Biochemist: The target is a DUF779 domain-containing protein from Ideonella, and the binder is a 74-residue miniprotein.

Target: MTDVPRVVATEAARALLARLRAKHGEILIYQSHGCCDGSTPMAFKPTELNLGKDDLRYGEIDGTPLWMGRTQVDYTIGTQLILDVGQGSLGTFSLEDGEGQHFKTTSRAWTDQEFAWLRANPLE

Starting binder: GLLYELYKAHKEILKIEYPNENFFIEEDFFKYVLEQYPQVVKNRMEELEKEVKNPEAKKKYKEFLDLFEKYLNQ

Modelled complex:
């Protein structure tokens, strides 16, 4: 069994990330508390956030790290996080704002084999 | 209140800058972003204000920044 990624992305999300990296250089995704129905991933420059002990580097996509608050990890780690895009901007002041798309996440359940690997290879 | 004034100002800026785009801005999430990432919002709007060539938009960015400073200090 090769490594099991905790976060993956669709082709469309990878394309948006590449476009943002081309425009801005190094970026990260922060999986924030969402309003309403869930978390919303947003792109930032690393210098725009003061990441500290309450933040965890959850994974990466094509070299772009994805971070989240430690309090969110426990209810995120039970499924594979899938970074995707939706159409239109959310007006969030993040780097993707005005690009005609926004980031979103979906999830899928682990297989038994994947779960066994993840138990043997904890995030920290 | 100041939150609603900021929300309206932001939507006006987006309409000037992106007249042909749809923006899906929820007030609760707008409030969340302003309060959780205040330095990001401030820095981003300052950069956009410096870069924008449209004088109407430039004025609106400045108005937003003034309102935001008041919001953060209340």
């Amino acid at each position: 069994m090769t490594d099991v990624p905790r976060v993956v992305a669709t082709e469309a999300a990878r394309a948006l990330l590449a476009r943002l990296r081309a425009k801005h250089g190094e970026i990260l995704i922060y999986q924030s508390h969402g309003c309403c129905d869930g978390s919303t991933p947003m792109a930032f420059k690393p210098t725009e956030l003061n990441l500290g002990k309450d933040d965890l580097r959850y994974g990466e996509i094509d070299g772009t790290p994805l971070w989240m608050g430690r309090t969110q990890v426990d209810y995120t780690i039970g499924t594979q996080l899938i970074l995707d895009v939706g159409q239109g901007s959310l007006g969030t002041f993040s780097l993707e704002d005005g690009e005609g798309q926004h980031f979103k996440t979906t999830s899928r359940a682990w297989t038994d084999q994947e779960f066994a690997w993840l138990r043997a290879n904890p995030l920290e | 209140g100041l939150l609603y004034e900021l929300y309206k100002a932001h939507k006006e800026i987006l309409k000037i800058e992106y007249p042909n785009e749809n923006f899906f801005i929820e007030e609760d999430f707008f409030k969340y972003v302003l309060e959780q990432y205040p330095q990001v919002v401030k820095n981003r709007m300052e950069e956009l204000e410096k870069e924008v060539k449209n004088p109407e938009a430039k004025k609106k960015y400045k108005e937003f920044l003034d309102l935001f400073e008041k919001y953060l200090n209340q």

What is the site like?

Structural biologist: It combines a target loop from Gly88 to Ser94, strand residues Met42 and Phe44, and polar neighbors including His33, Lys45 and Glu48. Every structure and outcome here is computed, with nothing measured experimentally.

Biochemist: What do I25Q and R44V do to the binder?

Structural biologist: They bring a large predicted loss. Binder Ile25 originally rests against target Gly91, while binder Arg44 hydrogen-bonds to the target's Phe93 backbone, which a valine side chain cannot do. The mutant has no reliable placement, and neither mutation can be blamed alone.

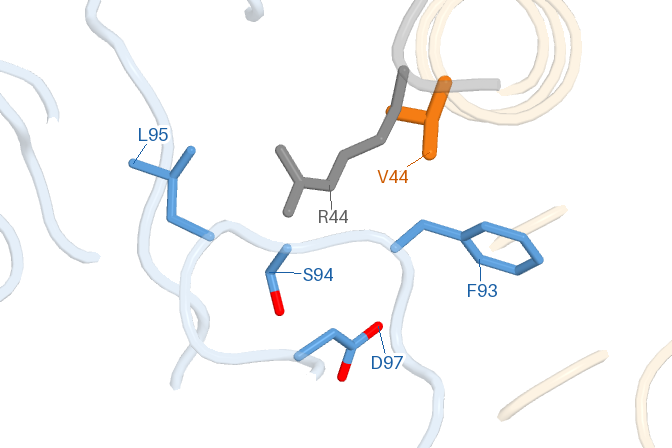
R44V near target Phe93 and Ser94, with the old side chain gray, the new one orange and target residues blue. The close-ups each come from a single predicted structure, whose polar contacts are dashed; the text goes by what most predictions agree on, which may be fewer bonds.

Biochemist: And F29S, in helix 2?

Structural biologist: This design is predicted to bind worse. The phenylalanine covers target Thr40, Met42 and Thr92, whereas serine only grazes target Asp37. Binder Tyr37 also leaves Met42, so uncompensated loss of packing is a likely cause.

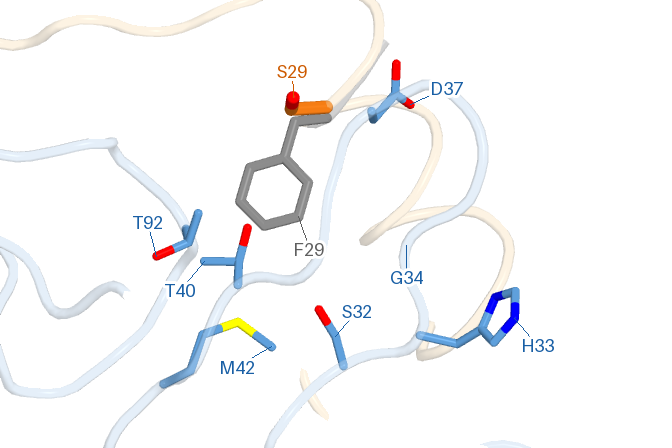
F29S with target Asp37, Thr40, Met42 and Thr92.

Biochemist: What about H10F with V41M?

Structural biologist: The pair is predicted to destabilize the complex greatly. Both original residues touch target Phe93, and the histidine also hydrogen-bonds to the target's Gly91 backbone. Phenylalanine cannot supply that bond, but without a trustworthy pose the cause stays uncertain.

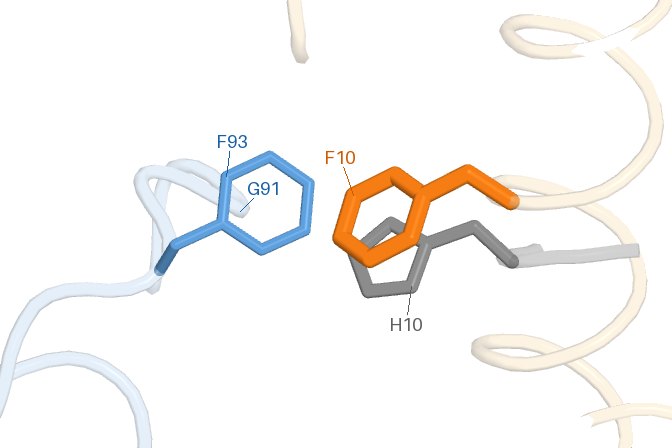
H10F beside target Gly91 and Phe93.

Biochemist: How do F29E and V33Q fare?

Structural biologist: They give a large predicted gain and become the baseline, the design we build on. Binder Glu29 has no persistent contact, and Gln33 keeps valine's contact with target Phe93 but not Thr92. The binder shifts, bringing its His10 and Leu14 against target Gly91 and giving up a backbone hydrogen bond to target Ser89. The new seating may explain the gain, though neither mutation is isolated.

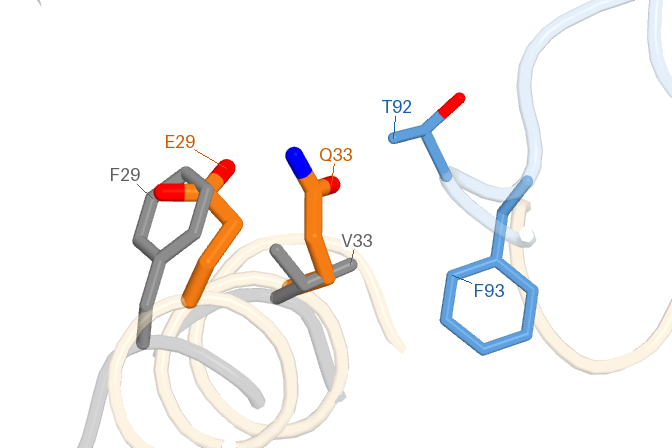
F29E and V33Q near target Thr92 and Phe93, with the old binder superposed on the new pose.

Biochemist: What happens with L14E and R44P?

Structural biologist: The design is predicted to bind far worse, with no dependable pose. In the baseline, binder Leu14 meets target Gly91, and binder Arg44 forms a salt bridge with target Glu48 besides its backbone bond. Proline offers neither interaction and may distort helix 3, while glutamate puts charge at a nonpolar contact.

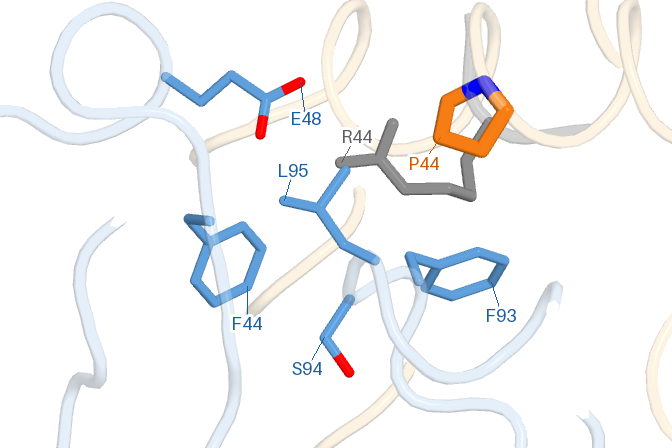
R44P, overlaid on the earlier pose, near target Glu48, Phe93 and Leu95.

Biochemist: And V40A, in helix 3?

Structural biologist: It is predicted to stabilize the complex and joins the baseline. Alanine still touches target Phe44 and Glu48. Binder Phe24 now reaches target Ser89 and Leu90, and binder Gln33 reaches target Thr92, so the smaller side chain perhaps lets the surfaces settle together.

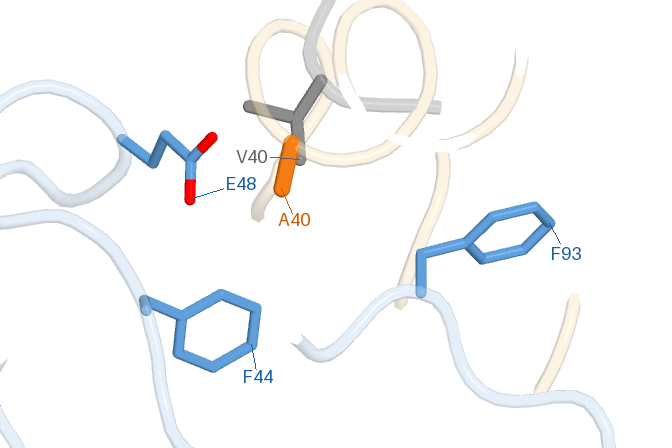
V40A against target Phe44 and Glu48.

Biochemist: What about V41L with E51S?

Structural biologist: The predicted loss is large. Leucine touches target Phe93 as valine does, but serine gives up a salt bridge to target Lys23. The binder's His10 loses target Phe93, and its Phe24 comes off the target loop. Either added bulk or lost charge could be responsible.

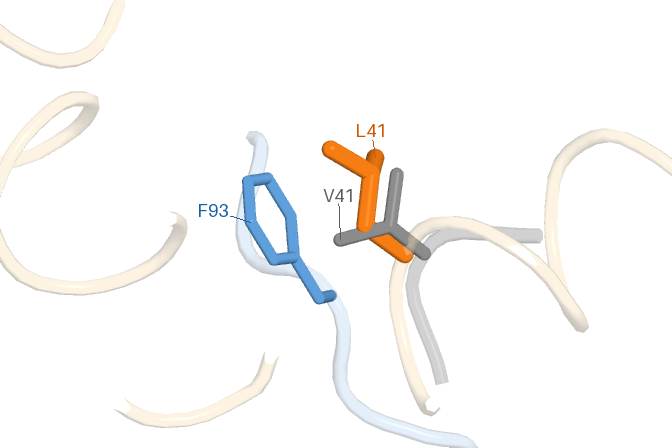
V41L beside target Phe93.

Biochemist: How about F24G and Q33I?

Structural biologist: Together they are predicted to bind much worse. Glycine gives up the ring's packing against target Ser89 and Leu90. In this baseline, binder Gln33 touches target Met42 and hydrogen-bonds to the target's Phe93 backbone, and isoleucine does neither. Both mutations plausibly loosen the hold on the loop.

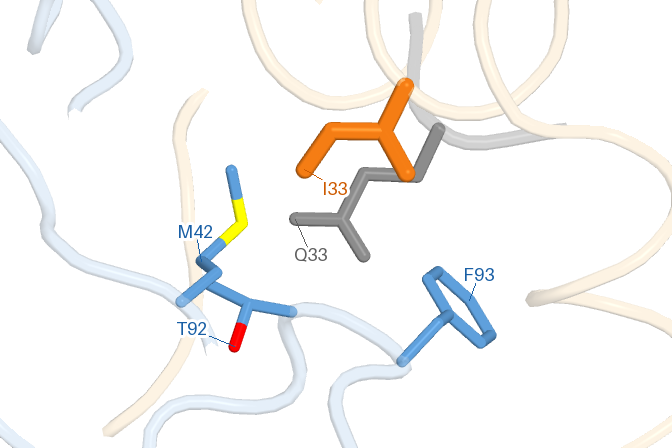
Q33I with target Met42, Thr92 and Phe93.

Biochemist: What do Y18Q and V41R do?

Structural biologist: They are predicted to destabilize the complex severely. Binder Gln18 adds hydrogen bonds to target Ser89, where tyrosine only packs, and binder Arg41 reaches target Phe44 as well as Phe93. However, the pose moves, and binder His10, Leu14 and Phe24 lose contacts. Burying a charge among aromatic rings may outweigh the new bonds.

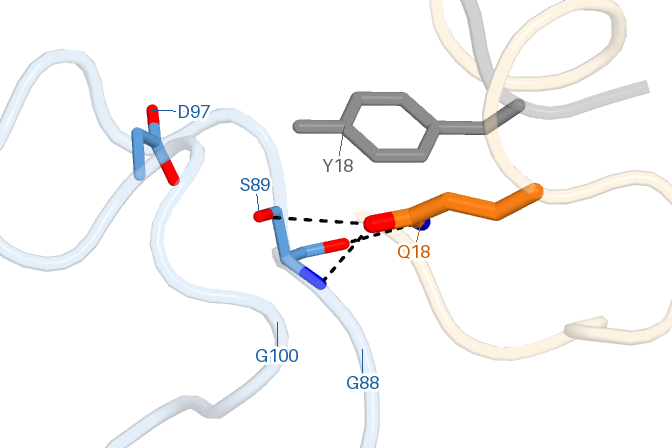
Y18Q near target Gly88 and Ser89.

Biochemist: And F23W with L48Y?

Structural biologist: This design is predicted to bind better and becomes the baseline. In the binder's loop, tryptophan lies against target Leu90, which phenylalanine only brushes. In helix 3, tyrosine meets target Gly98 and hydrogen-bonds to its backbone, where leucine has no lasting contact. Longer reach may help at either position.

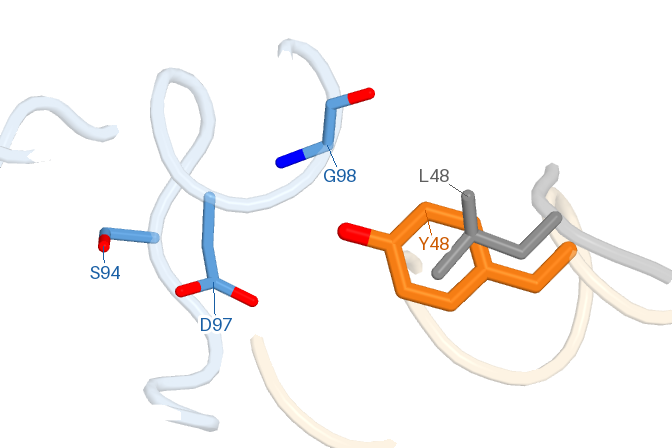
L48Y near target Asp97 and Gly98.

Biochemist: What does N43Q do?

Structural biologist: It gives a predicted loss. Binder Asn43 hydrogen-bonds to target Glu48, while glutamine merely skims target Lys45 and Glu48. The amide is the same, so the extra methylene probably spoils its position.

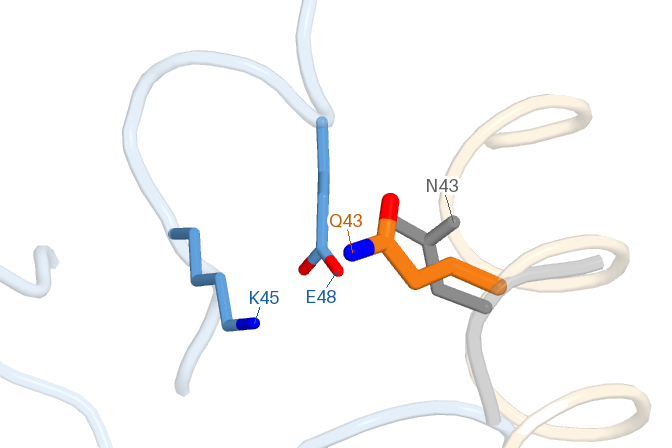
N43Q beside target Lys45 and Glu48.

Biochemist: How do F24M and F30L fare?

Structural biologist: They are predicted to destabilize the complex. Binder Leu30 still touches target Phe93, but methionine loses the ring's contacts with target Ser89 and Leu90. Neighboring binder Ile25 also loses its backbone hydrogen bond to Leu90, suggesting that the ring helps align the two loops.

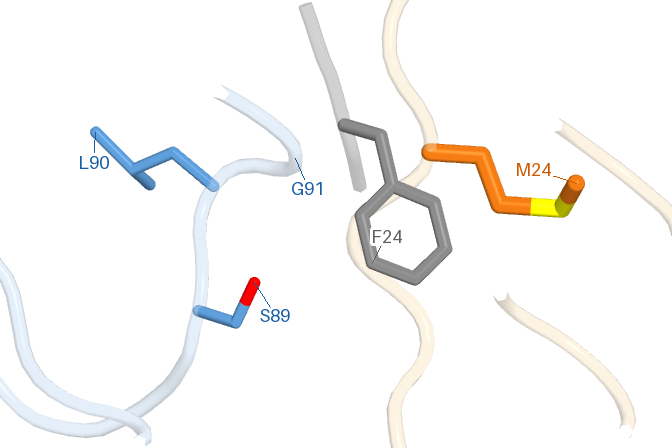
F24M with target Ser89, Leu90 and Gly91.

Biochemist: And Y32F?

Structural biologist: Predicted binding is about the same, so the baseline keeps tyrosine. Either ring sits against target Ser32 and His33, and the hydroxyl appears dispensable.

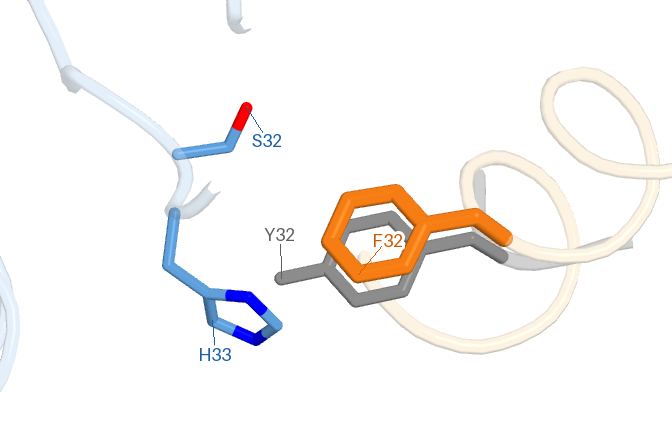
Y32F against target Ser32 and His33.

Biochemist: What about W23Y with A40Y?

Structural biologist: That is a large predicted loss. Binder Tyr23 hardly reaches target Leu90. Binder Tyr40 adds contacts with target Leu49 and Phe93, but binder Gln33 loses its bond to the target backbone. Bulk in place of alanine may wedge the surfaces apart, although the lost tryptophan could also matter.

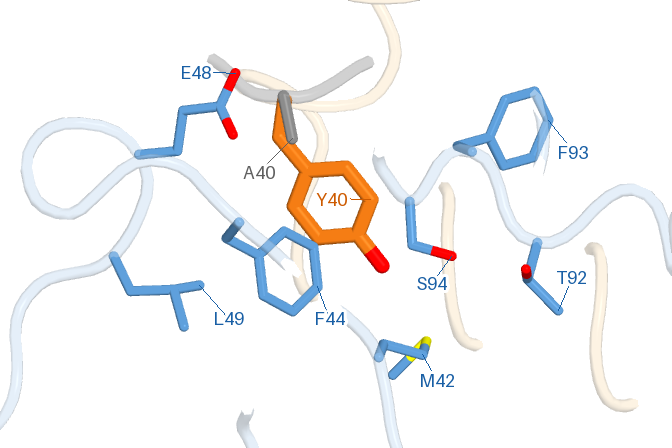
A40Y among target Phe44, Glu48, Leu49 and Phe93.

Biochemist: And A40F with R44T?

Structural biologist: The design is predicted to bind far worse and cannot be placed with confidence. Phenylalanine may crowd target Phe44 and Glu48, where alanine fits. Threonine lacks the charge and reach that let arginine engage both target Glu48 and the Phe93 backbone.

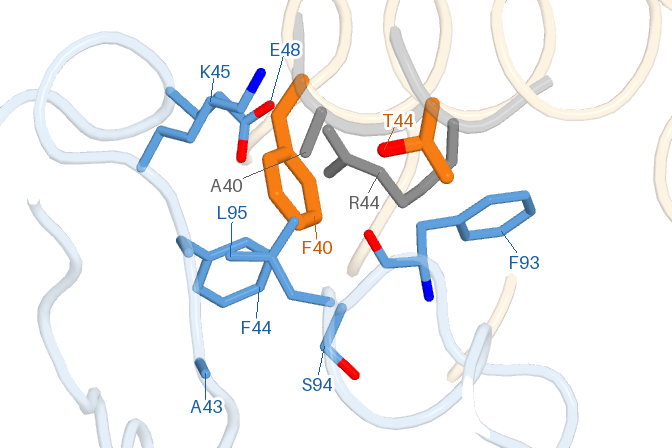
R44T and A40F, overlaid on the earlier pose, near target Phe44, Glu48 and Phe93.

Biochemist: What happens with I25V and Q33A?

Structural biologist: They are predicted to destabilize the complex strongly. Valine keeps target Gly91 but loses Thr92 and the backbone bond with Leu90. Alanine still touches target Phe93, without glutamine's hydrogen bond or its contacts with target Met42 and Thr92. Both replacements may be too short.

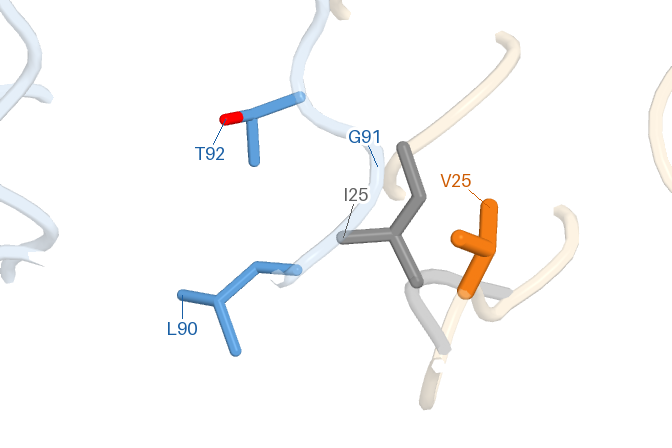
I25V beside target Leu90, Gly91 and Thr92.

Biochemist: How about E21Q, in the binder's loop?

Structural biologist: There is no clear predicted change, and the baseline stands. Packing against target Gly88 gives way to a hydrogen bond with the target's Ser89 backbone, while binder Glu47 loses its salt bridge to target Lys45. These effects may cancel.

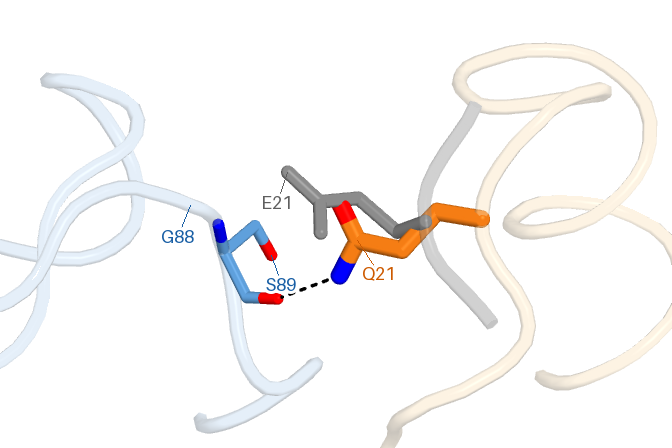
E21Q near target Gly88 and Ser89.

Biochemist: And F30V?

Structural biologist: It is predicted to bind about equally well and is not kept. Valine scarcely reaches target Phe93, against which the original ring packs, so the contacts don't explain this tolerance. It does point toward F24M as the cause of the earlier loss alongside F30L.

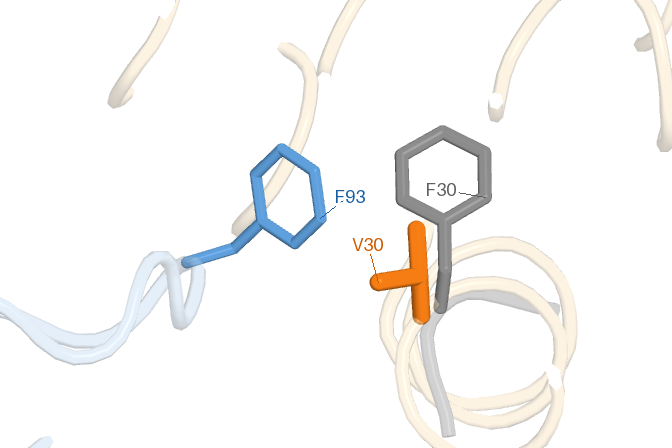
F30V beside target Phe93.

Biochemist: Which design is best overall?

Structural biologist: The one carrying F23W, F29E, V33Q, V40A and L48Y. It is predicted to bind far better than the start, with a confidently modelled interface.

Final binder: GLLYELYKAHKEILKIEYPNENWFIEEDEFKYQLEQYPQAVKNRMEEYEKEVKNPEAKKKYKEFLDLFEKYLNQ

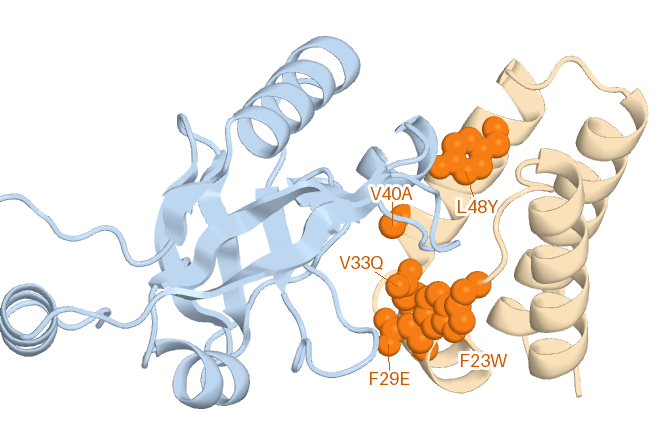
The final complex, with the target pale blue, the binder pale orange and mutated side chains as orange spheres.

Biochemist: So what does this target want from a binder?

Structural biologist: The predictions favor surrounding target Phe93 with nonpolar binder residues such as Leu34, Val41, Met45 and Phe64, while binder Gln33 and Arg44 hydrogen-bond to its backbone. Along target Ser89 to Thr92, they favor large hydrophobic side chains, the binder's Trp23, Phe24 and Ile25. Binder Tyr48 adds a hydrogen bond at target Gly98. Most of this rests on contacts and paired mutations. Single mutations support a small residue at binder position 40 and a short amide at 43, facing target Glu48, while positions 21, 30 and 32 tolerate the replacements tried.

The predictions argue against bulk at binder position 40, longer or charged side chains at 41, removing Arg44, and trimming the residues that hold the target loop.